Student: The target is bacterial large ribosomal subunit protein uL23.

Target sequence: MKDLYQVIRRPVVTEKSERLGAKENSVVFEVHRQATKHDIQRAVEKIFNVKVKRVRTLRMAKKRRRIQRGYALKKPSWKKAVVTLAEGHRIDFYEGVKA

Starting minibinder: GREEVRREVREFEARLVAQFRIFFGVSEREARRLARRMIEIVRRYPMREERERALRRMFRRELRDYPEEQVRRYAGTILRAARILNEVLRQ

This is the structural model for those sequences.
């Protein structure tokens, strides 16, 4: 994938992903479905100025829910990346106090 | 050339938008506003000390609702990128 700024879509911030960050120095992202592990590593290192130790990817299944006419697509399939940062490197996302 | 400068500015903006969106969780619209303001500061202040002072002032004002340590770390990261953009603008 040539445009590294389109590789990382958004952070995945859940209770599970926060625990993973505390224990393994890992951050979780939704990434472009065509992004390789190499693309993800390069994008994270470039965007956040950190060194990446490893990248794991998973394909997350699409979600549907029953509606009046059958099913509506609640969330399409997407690619999840778990990015482990090198020792001494971290990425903190904002969850601070709102004014 | 002029086309190369425009390409470099677009790349700098894209990096900043990605950083604001991902790092601070702001909307893409807000991230673009912040990124463009930073680019305006770089254009306005060719001298490093004035530019960095203006950028830090912007961060304190625009990111005041975020943890101070997070803002300081981000400011340090982005000031180097602003120096590079300044070199591109002053070719």

Tutor: All structures and binding effects here are computed, not measured.

Student: Does I22W make the binder bind the target better?

Tutor: No, it is predicted to bind worse. Binder I22, in helix 1, rests against target I8, F48 and F93. With tryptophan, the binder cannot be placed reliably, perhaps because the large ring crowds this hydrophobic patch. The starting design remains the current lead.

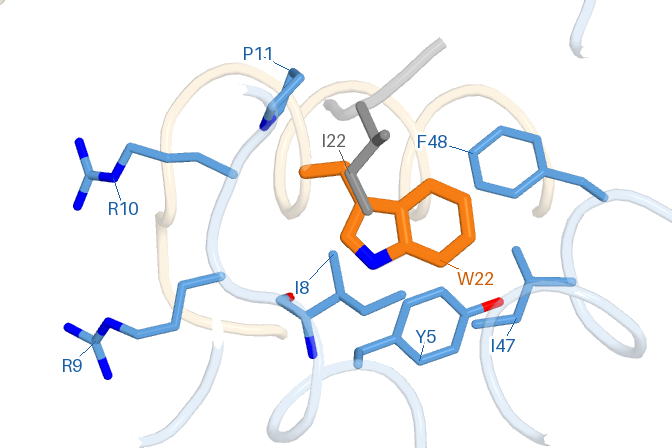
I22W, with the old side chain gray, the new one orange, and target residues including I8, I47 and F48 blue. Here and below, any dashes link polar atoms that lie close in one sampled model; a bond that most other predictions lack is treated as absent in the text.

Student: What's the binding outcome of F23P?

Tutor: No meaningful shift is predicted, so the current lead stays. Binder F23, in helix 1, touches target F48; proline reaches both F48 and F93 in a shifted pose. Proline usually strains a helix, and the added contact may offset that cost.

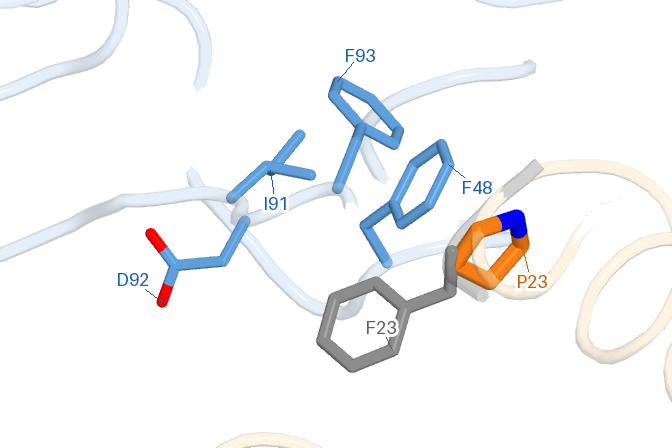
F23P beside target F48, I91, D92 and F93.

Student: Does F24D+D65Q+Y66F sacrifice binding strength?

Tutor: Yes, predicted strength drops, and the variant is set aside. Beforehand, binder F24 in helix 1 grazes target Y94, while in a binder loop, D65 brushes target A99 and Y66 leans on Y94. Afterward, no dependable pose emerges, and this variant alone cannot show which replacement is responsible.

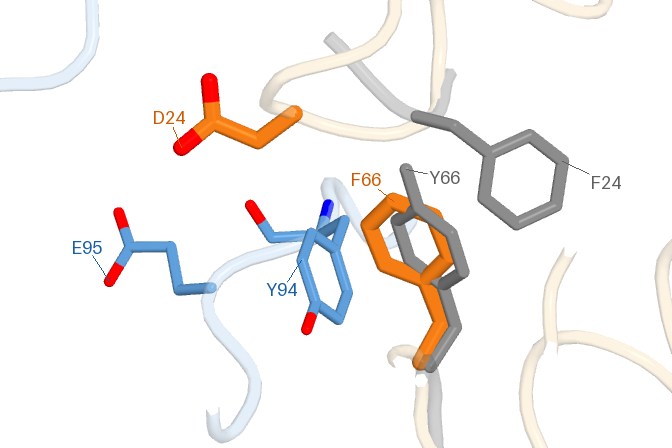
F24D+Y66F near target Y94 and E95, with the variant overlaid on the earlier pose.

Student: Does F24E alone make this binder stickier?

Tutor: No, it is modelled as less sticky, so F24 stays. Its light touch on target Y94 gives way to an uncertain pose. Both variants with an acid here fare worse, which suggests that the hydrophobic ring helps support the binder's fold or the interface edge.

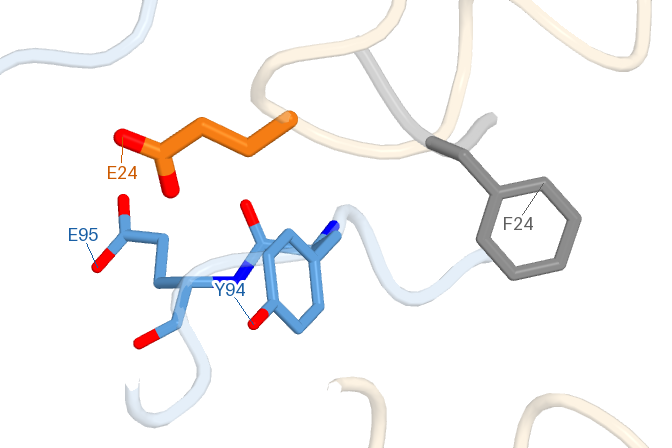
F24E overlaid on the earlier pose, near target Y94 and E95.

Student: Does A18K improve binding?

Tutor: No, predicted binding falls, and the current lead holds. Binder A18, in helix 1, nestles against target Y5 and I47. Lysine leaves the binder without a convincing placement, probably because a long, charged side chain fits poorly where a methyl group sat.

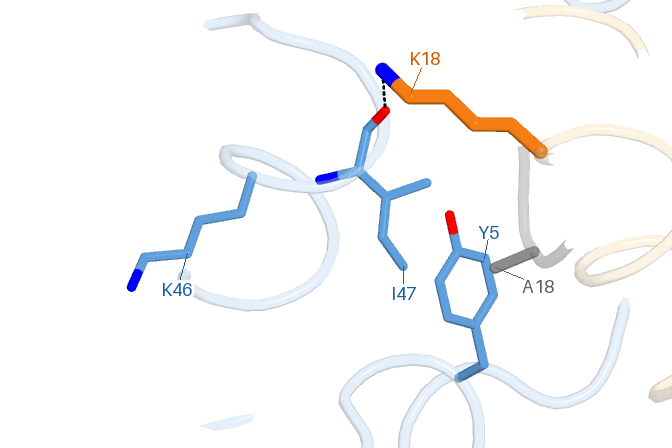
A18K beside target Y5, K46 and I47.

Student: What does I84E do to binding?

Tutor: It brings a predicted improvement and becomes the current lead. Neither side chain at this helix 4 position touches the target consistently, so direct contact does not explain the gain. The pose shifts, though: binder R15 now meets target K46, binder Y74 hydrogen-bonds to the backbone of target D92, and binder R80 lies against target N49.

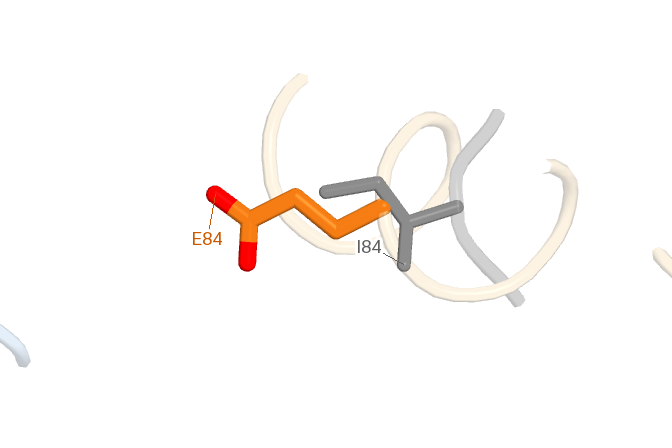
I84E, with no target residue close enough to be drawn.

Student: Does A14E cost any binding strength?

Tutor: No, computed strength improves, so A14E joins the current lead. Both alanine and glutamate at this helix 1 site contact target Y5, but the pose moves. Binder R15 leaves target Y5 and K46 and hydrogen-bonds to the backbone of I47. Binder I22 reaches target R10, and binder R56 forms a salt bridge with target E95. Separating the positive charges of R15 and K46 may be part of the benefit.

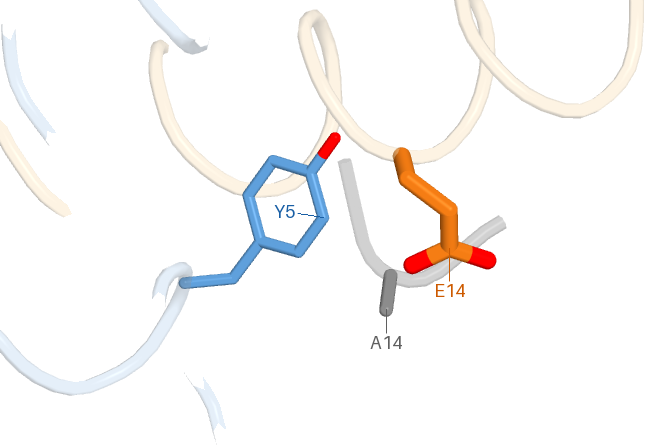
A14E beside target Y5.

Student: Is the binder stickier with R73W?

Tutor: No, it is predicted to be far less sticky, so R73 stays. In the current lead, this helix 4 arginine lies along target V13 and F93 and forms a salt bridge with target E18. Tryptophan contacts target I91 and F93 but cannot pair with the acid. Binder Y74 also loses target P11, and both losses plausibly contribute.

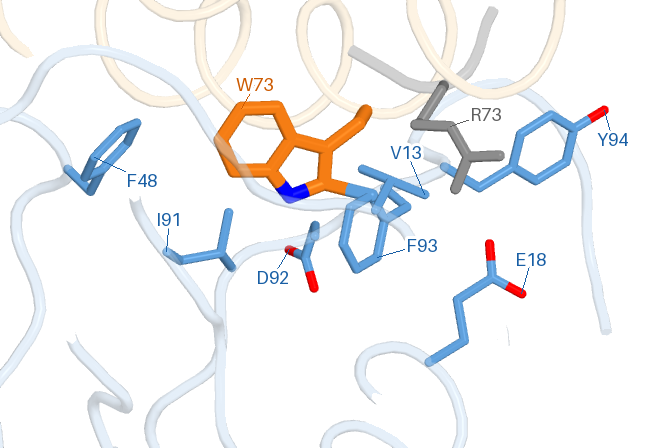
R73W among target residues including V13, E18, I91 and F93.

Student: Does Q19M help the binder bind?

Tutor: Yes, predicted binding rises sharply, making this the current lead. Binder Q19, in helix 1, hydrogen-bonds to the backbone of target I47. Methionine instead settles against I47 and F48, and its flexible, nonpolar chain likely suits them better. Binder R15 also gains packing with target I47, and binder I22 and F23 reach target P11. Some contacts go, including the salt bridge from binder R56.

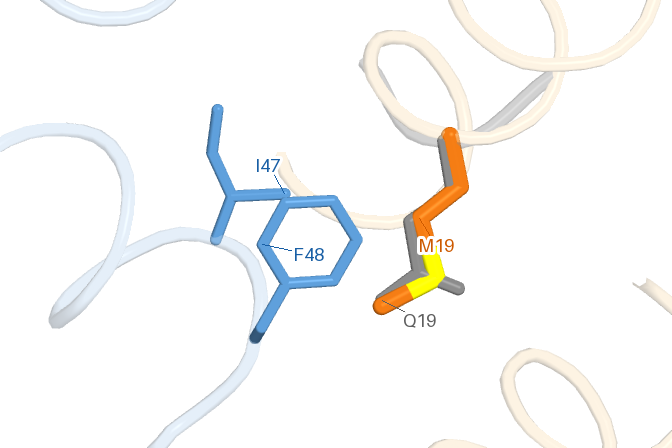
Q19M beside target I47 and F48.

Student: What's the outcome of R72P?

Tutor: A reduction in modelled binding, so it is not kept. Binder R72, in helix 4, only skims target F93 and V97, and proline is similarly peripheral. Binder Y74, T77 and R80 gain hydrogen bonds to the target backbone, while binder I22 loses target P11. Proline may distort the helix enough to outweigh those new bonds.

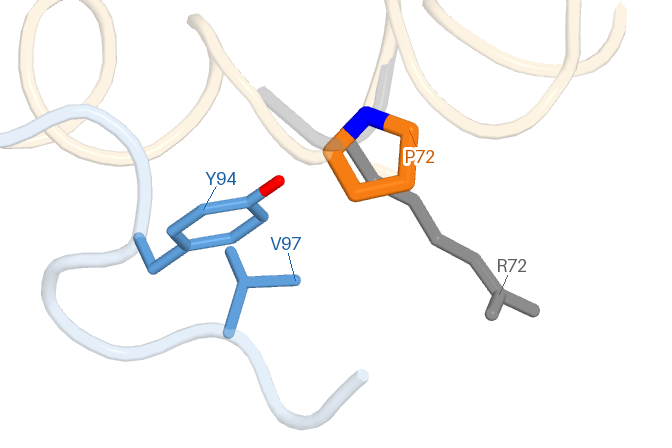
R72P near target Y94 and V97.

Student: Does E84H sacrifice strength?

Tutor: Yes, a great deal in the prediction, so E84 stays. Although it had no stable partner when introduced, binder E84 now rests against target N49 and hydrogen-bonds to it. Histidine makes no lasting target contact, suggesting that glutamate's reach and hydrogen-bond-accepting oxygens suit that amide.

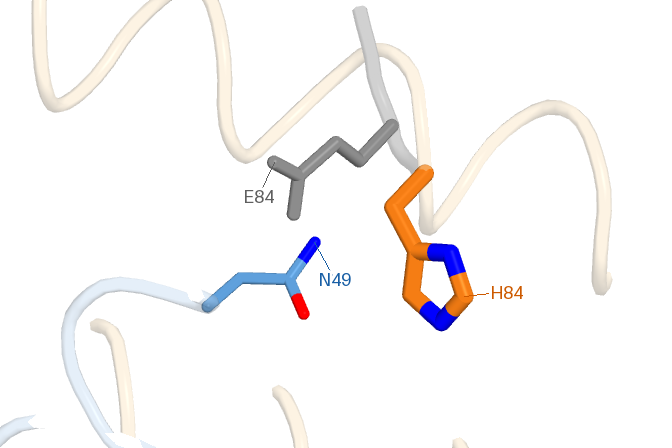
E84H near target N49.

Student: Does R21L make the binder stickier?

Tutor: No, it is computed to be much less sticky, and R21 is retained. This helix 1 arginine hydrogen-bonds to target Q6. Leucine cannot make that bond and sits against target Y5, which binder E14 no longer contacts. A long, polar side chain seems more useful here than added hydrophobic surface.

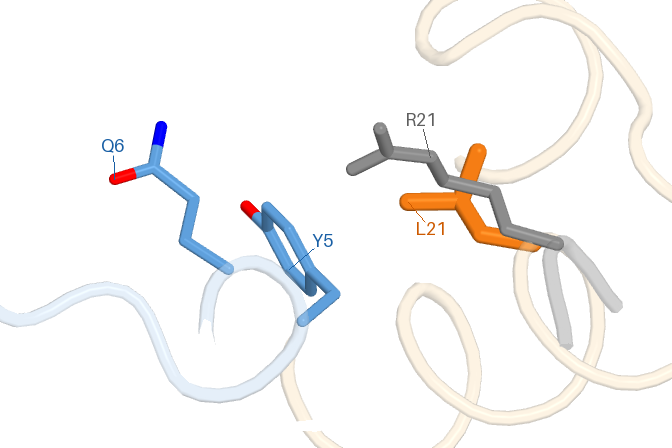
R21L beside target Y5 and Q6.

Student: Does the binder bind better with F23Y?

Tutor: No, predicted binding is far worse, so F23 stays. In the current lead, it touches target P11, F48 and F93; tyrosine keeps only F48. Binder M19, I22 and E84 also lose their packing against target F48, P11 and N49, respectively. The hydroxyl may be hard to bury in this nonpolar patch. Proline, tolerated in the starting design, added neither bulk nor a polar group.

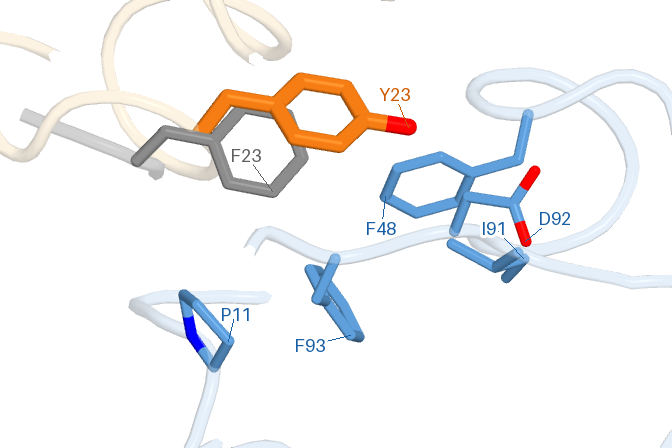
F23Y among target residues including P11, F48 and F93.

Student: How does binding respond to Y74I?

Tutor: With a large predicted reduction, leaving the current lead unchanged. Binder Y74, in helix 4, presses against target P11 and F93, whereas isoleucine merely grazes target D92. Binder A18 loses target I47, and binder I22 loses P11. A shorter, branched side chain apparently cannot replace the broad aromatic face.

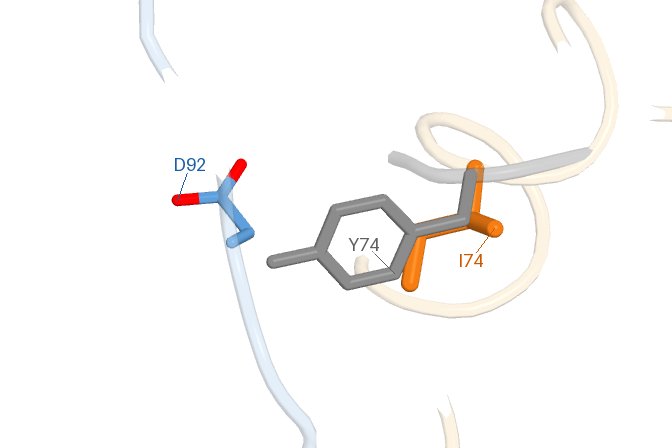
Y74I near target D92, with the old binder overlaid on the new pose.

Student: Does G1S+I78L+R80K give up binding strength?

Tutor: No, predicted strength improves, and all three enter the current lead. Binder position 1, at the chain's start, and position 78, in helix 4, have no persistent target contact before or after. Binder R80, also in helix 4, hydrogen-bonds to the backbone of target R90, while lysine only brushes target F48 and N49. These contacts do not explain the gain, and no single replacement can take the credit.

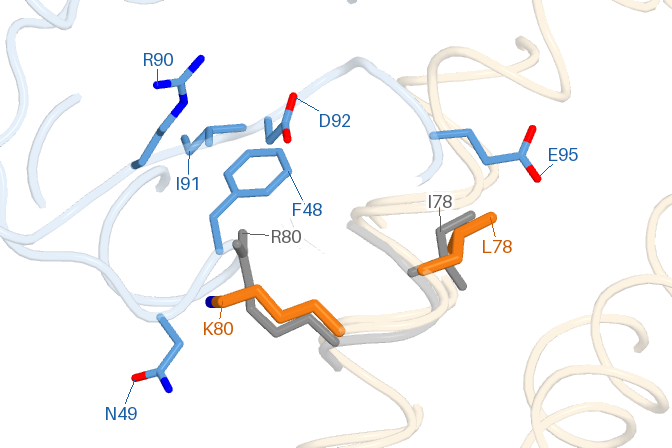
I78L+R80K with target residues including F48, N49 and R90.

Student: Does Y74E make it stickier to the target?

Tutor: No, far less sticky in the prediction, so Y74 remains. Glutamate gives up the ring's packing against target P11 and F93 and only skims D92, F93 and Y94. The pose shifts, adding contacts such as binder Q70 with target Y94 but breaking the bond between binder R21 and target Q6. As with isoleucine, losing the ring is the likely problem.

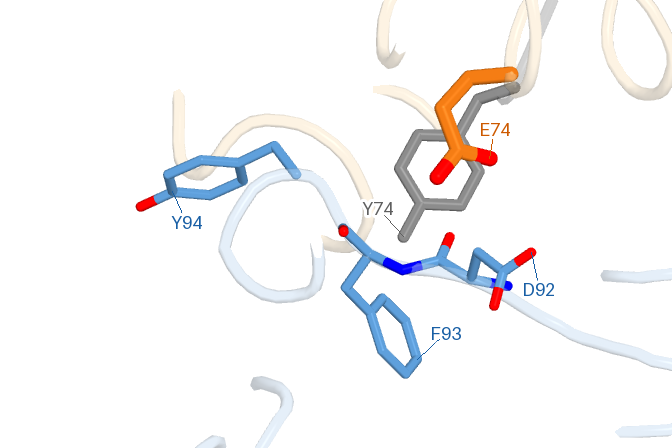
Y74E near target D92, F93 and Y94, with the old binder overlaid on the new pose.

Student: Does R73K give better binding?

Tutor: No, it is predicted to bind worse and is not kept. Lysine preserves the contacts with target V13 and F93 and the salt bridge to E18, and even adds a hydrogen bond to target Y94. Binder I22 loses target P11, however. The contacts offer only a partial explanation, but positive charge alone seems insufficient to replace arginine.

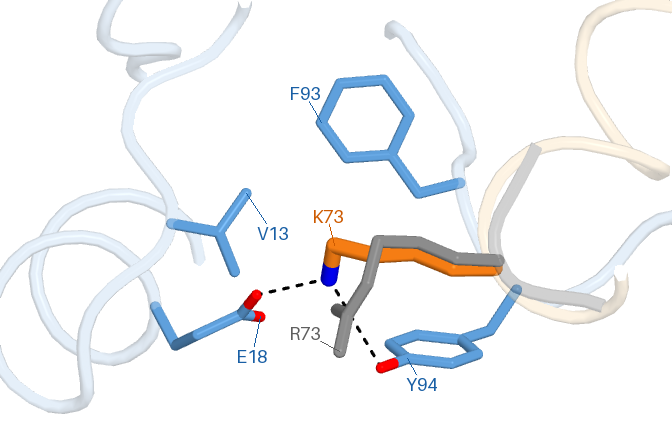
R73K beside target V13, E18, F93 and Y94.

Student: Which design comes out best overall?

Tutor: The one carrying G1S+A14E+Q19M+I78L+R80K+I84E. It has a confidently modelled interface and is predicted to bind far better than the start.

Its sequence: SREEVRREVREFEERLVAMFRIFFGVSEREARRLARRMIEIVRRYPMREERERALRRMFRRELRDYPEEQVRRYAGTLLKAARELNEVLRQ

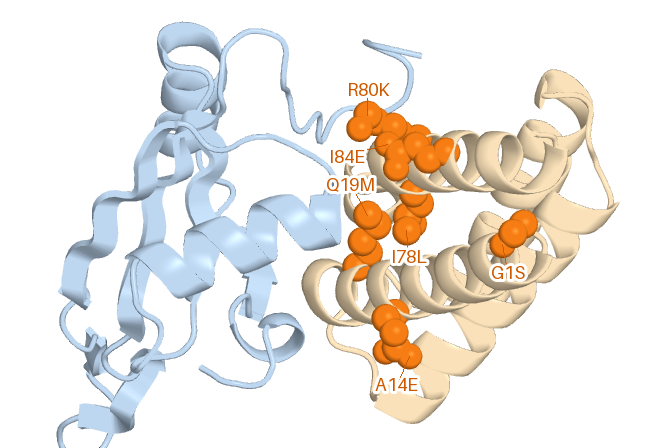
The whole final complex, with the target pale blue, the binder pale orange, and side chains that differ from the start as orange spheres.

Student: What does this target want from a binder?

Tutor: The predictions favor nonpolar side chains from helices 1 and 4 covering target P11, I47, F48 and F93. On the binder, that means a small A18, a flexible M19, an aliphatic I22, and the rings of F23 and Y74, with T77 also resting on target F48.

Around that patch, they favor specific polar partners: binder R21 for target Q6, binder R73 for target E18, and binder E84 for target N49. Binder E14 sits against target Y5, while binder R15 bonds to the backbone of target K46 and I47.

They disfavor bulky replacements at binder positions 18 and 22, a hydroxyl on the ring at 23, an acid at 24, proline at 72, and loss of the ring at 74. Even conservative replacements deserve caution here, since both F23Y and R73K lower predicted binding.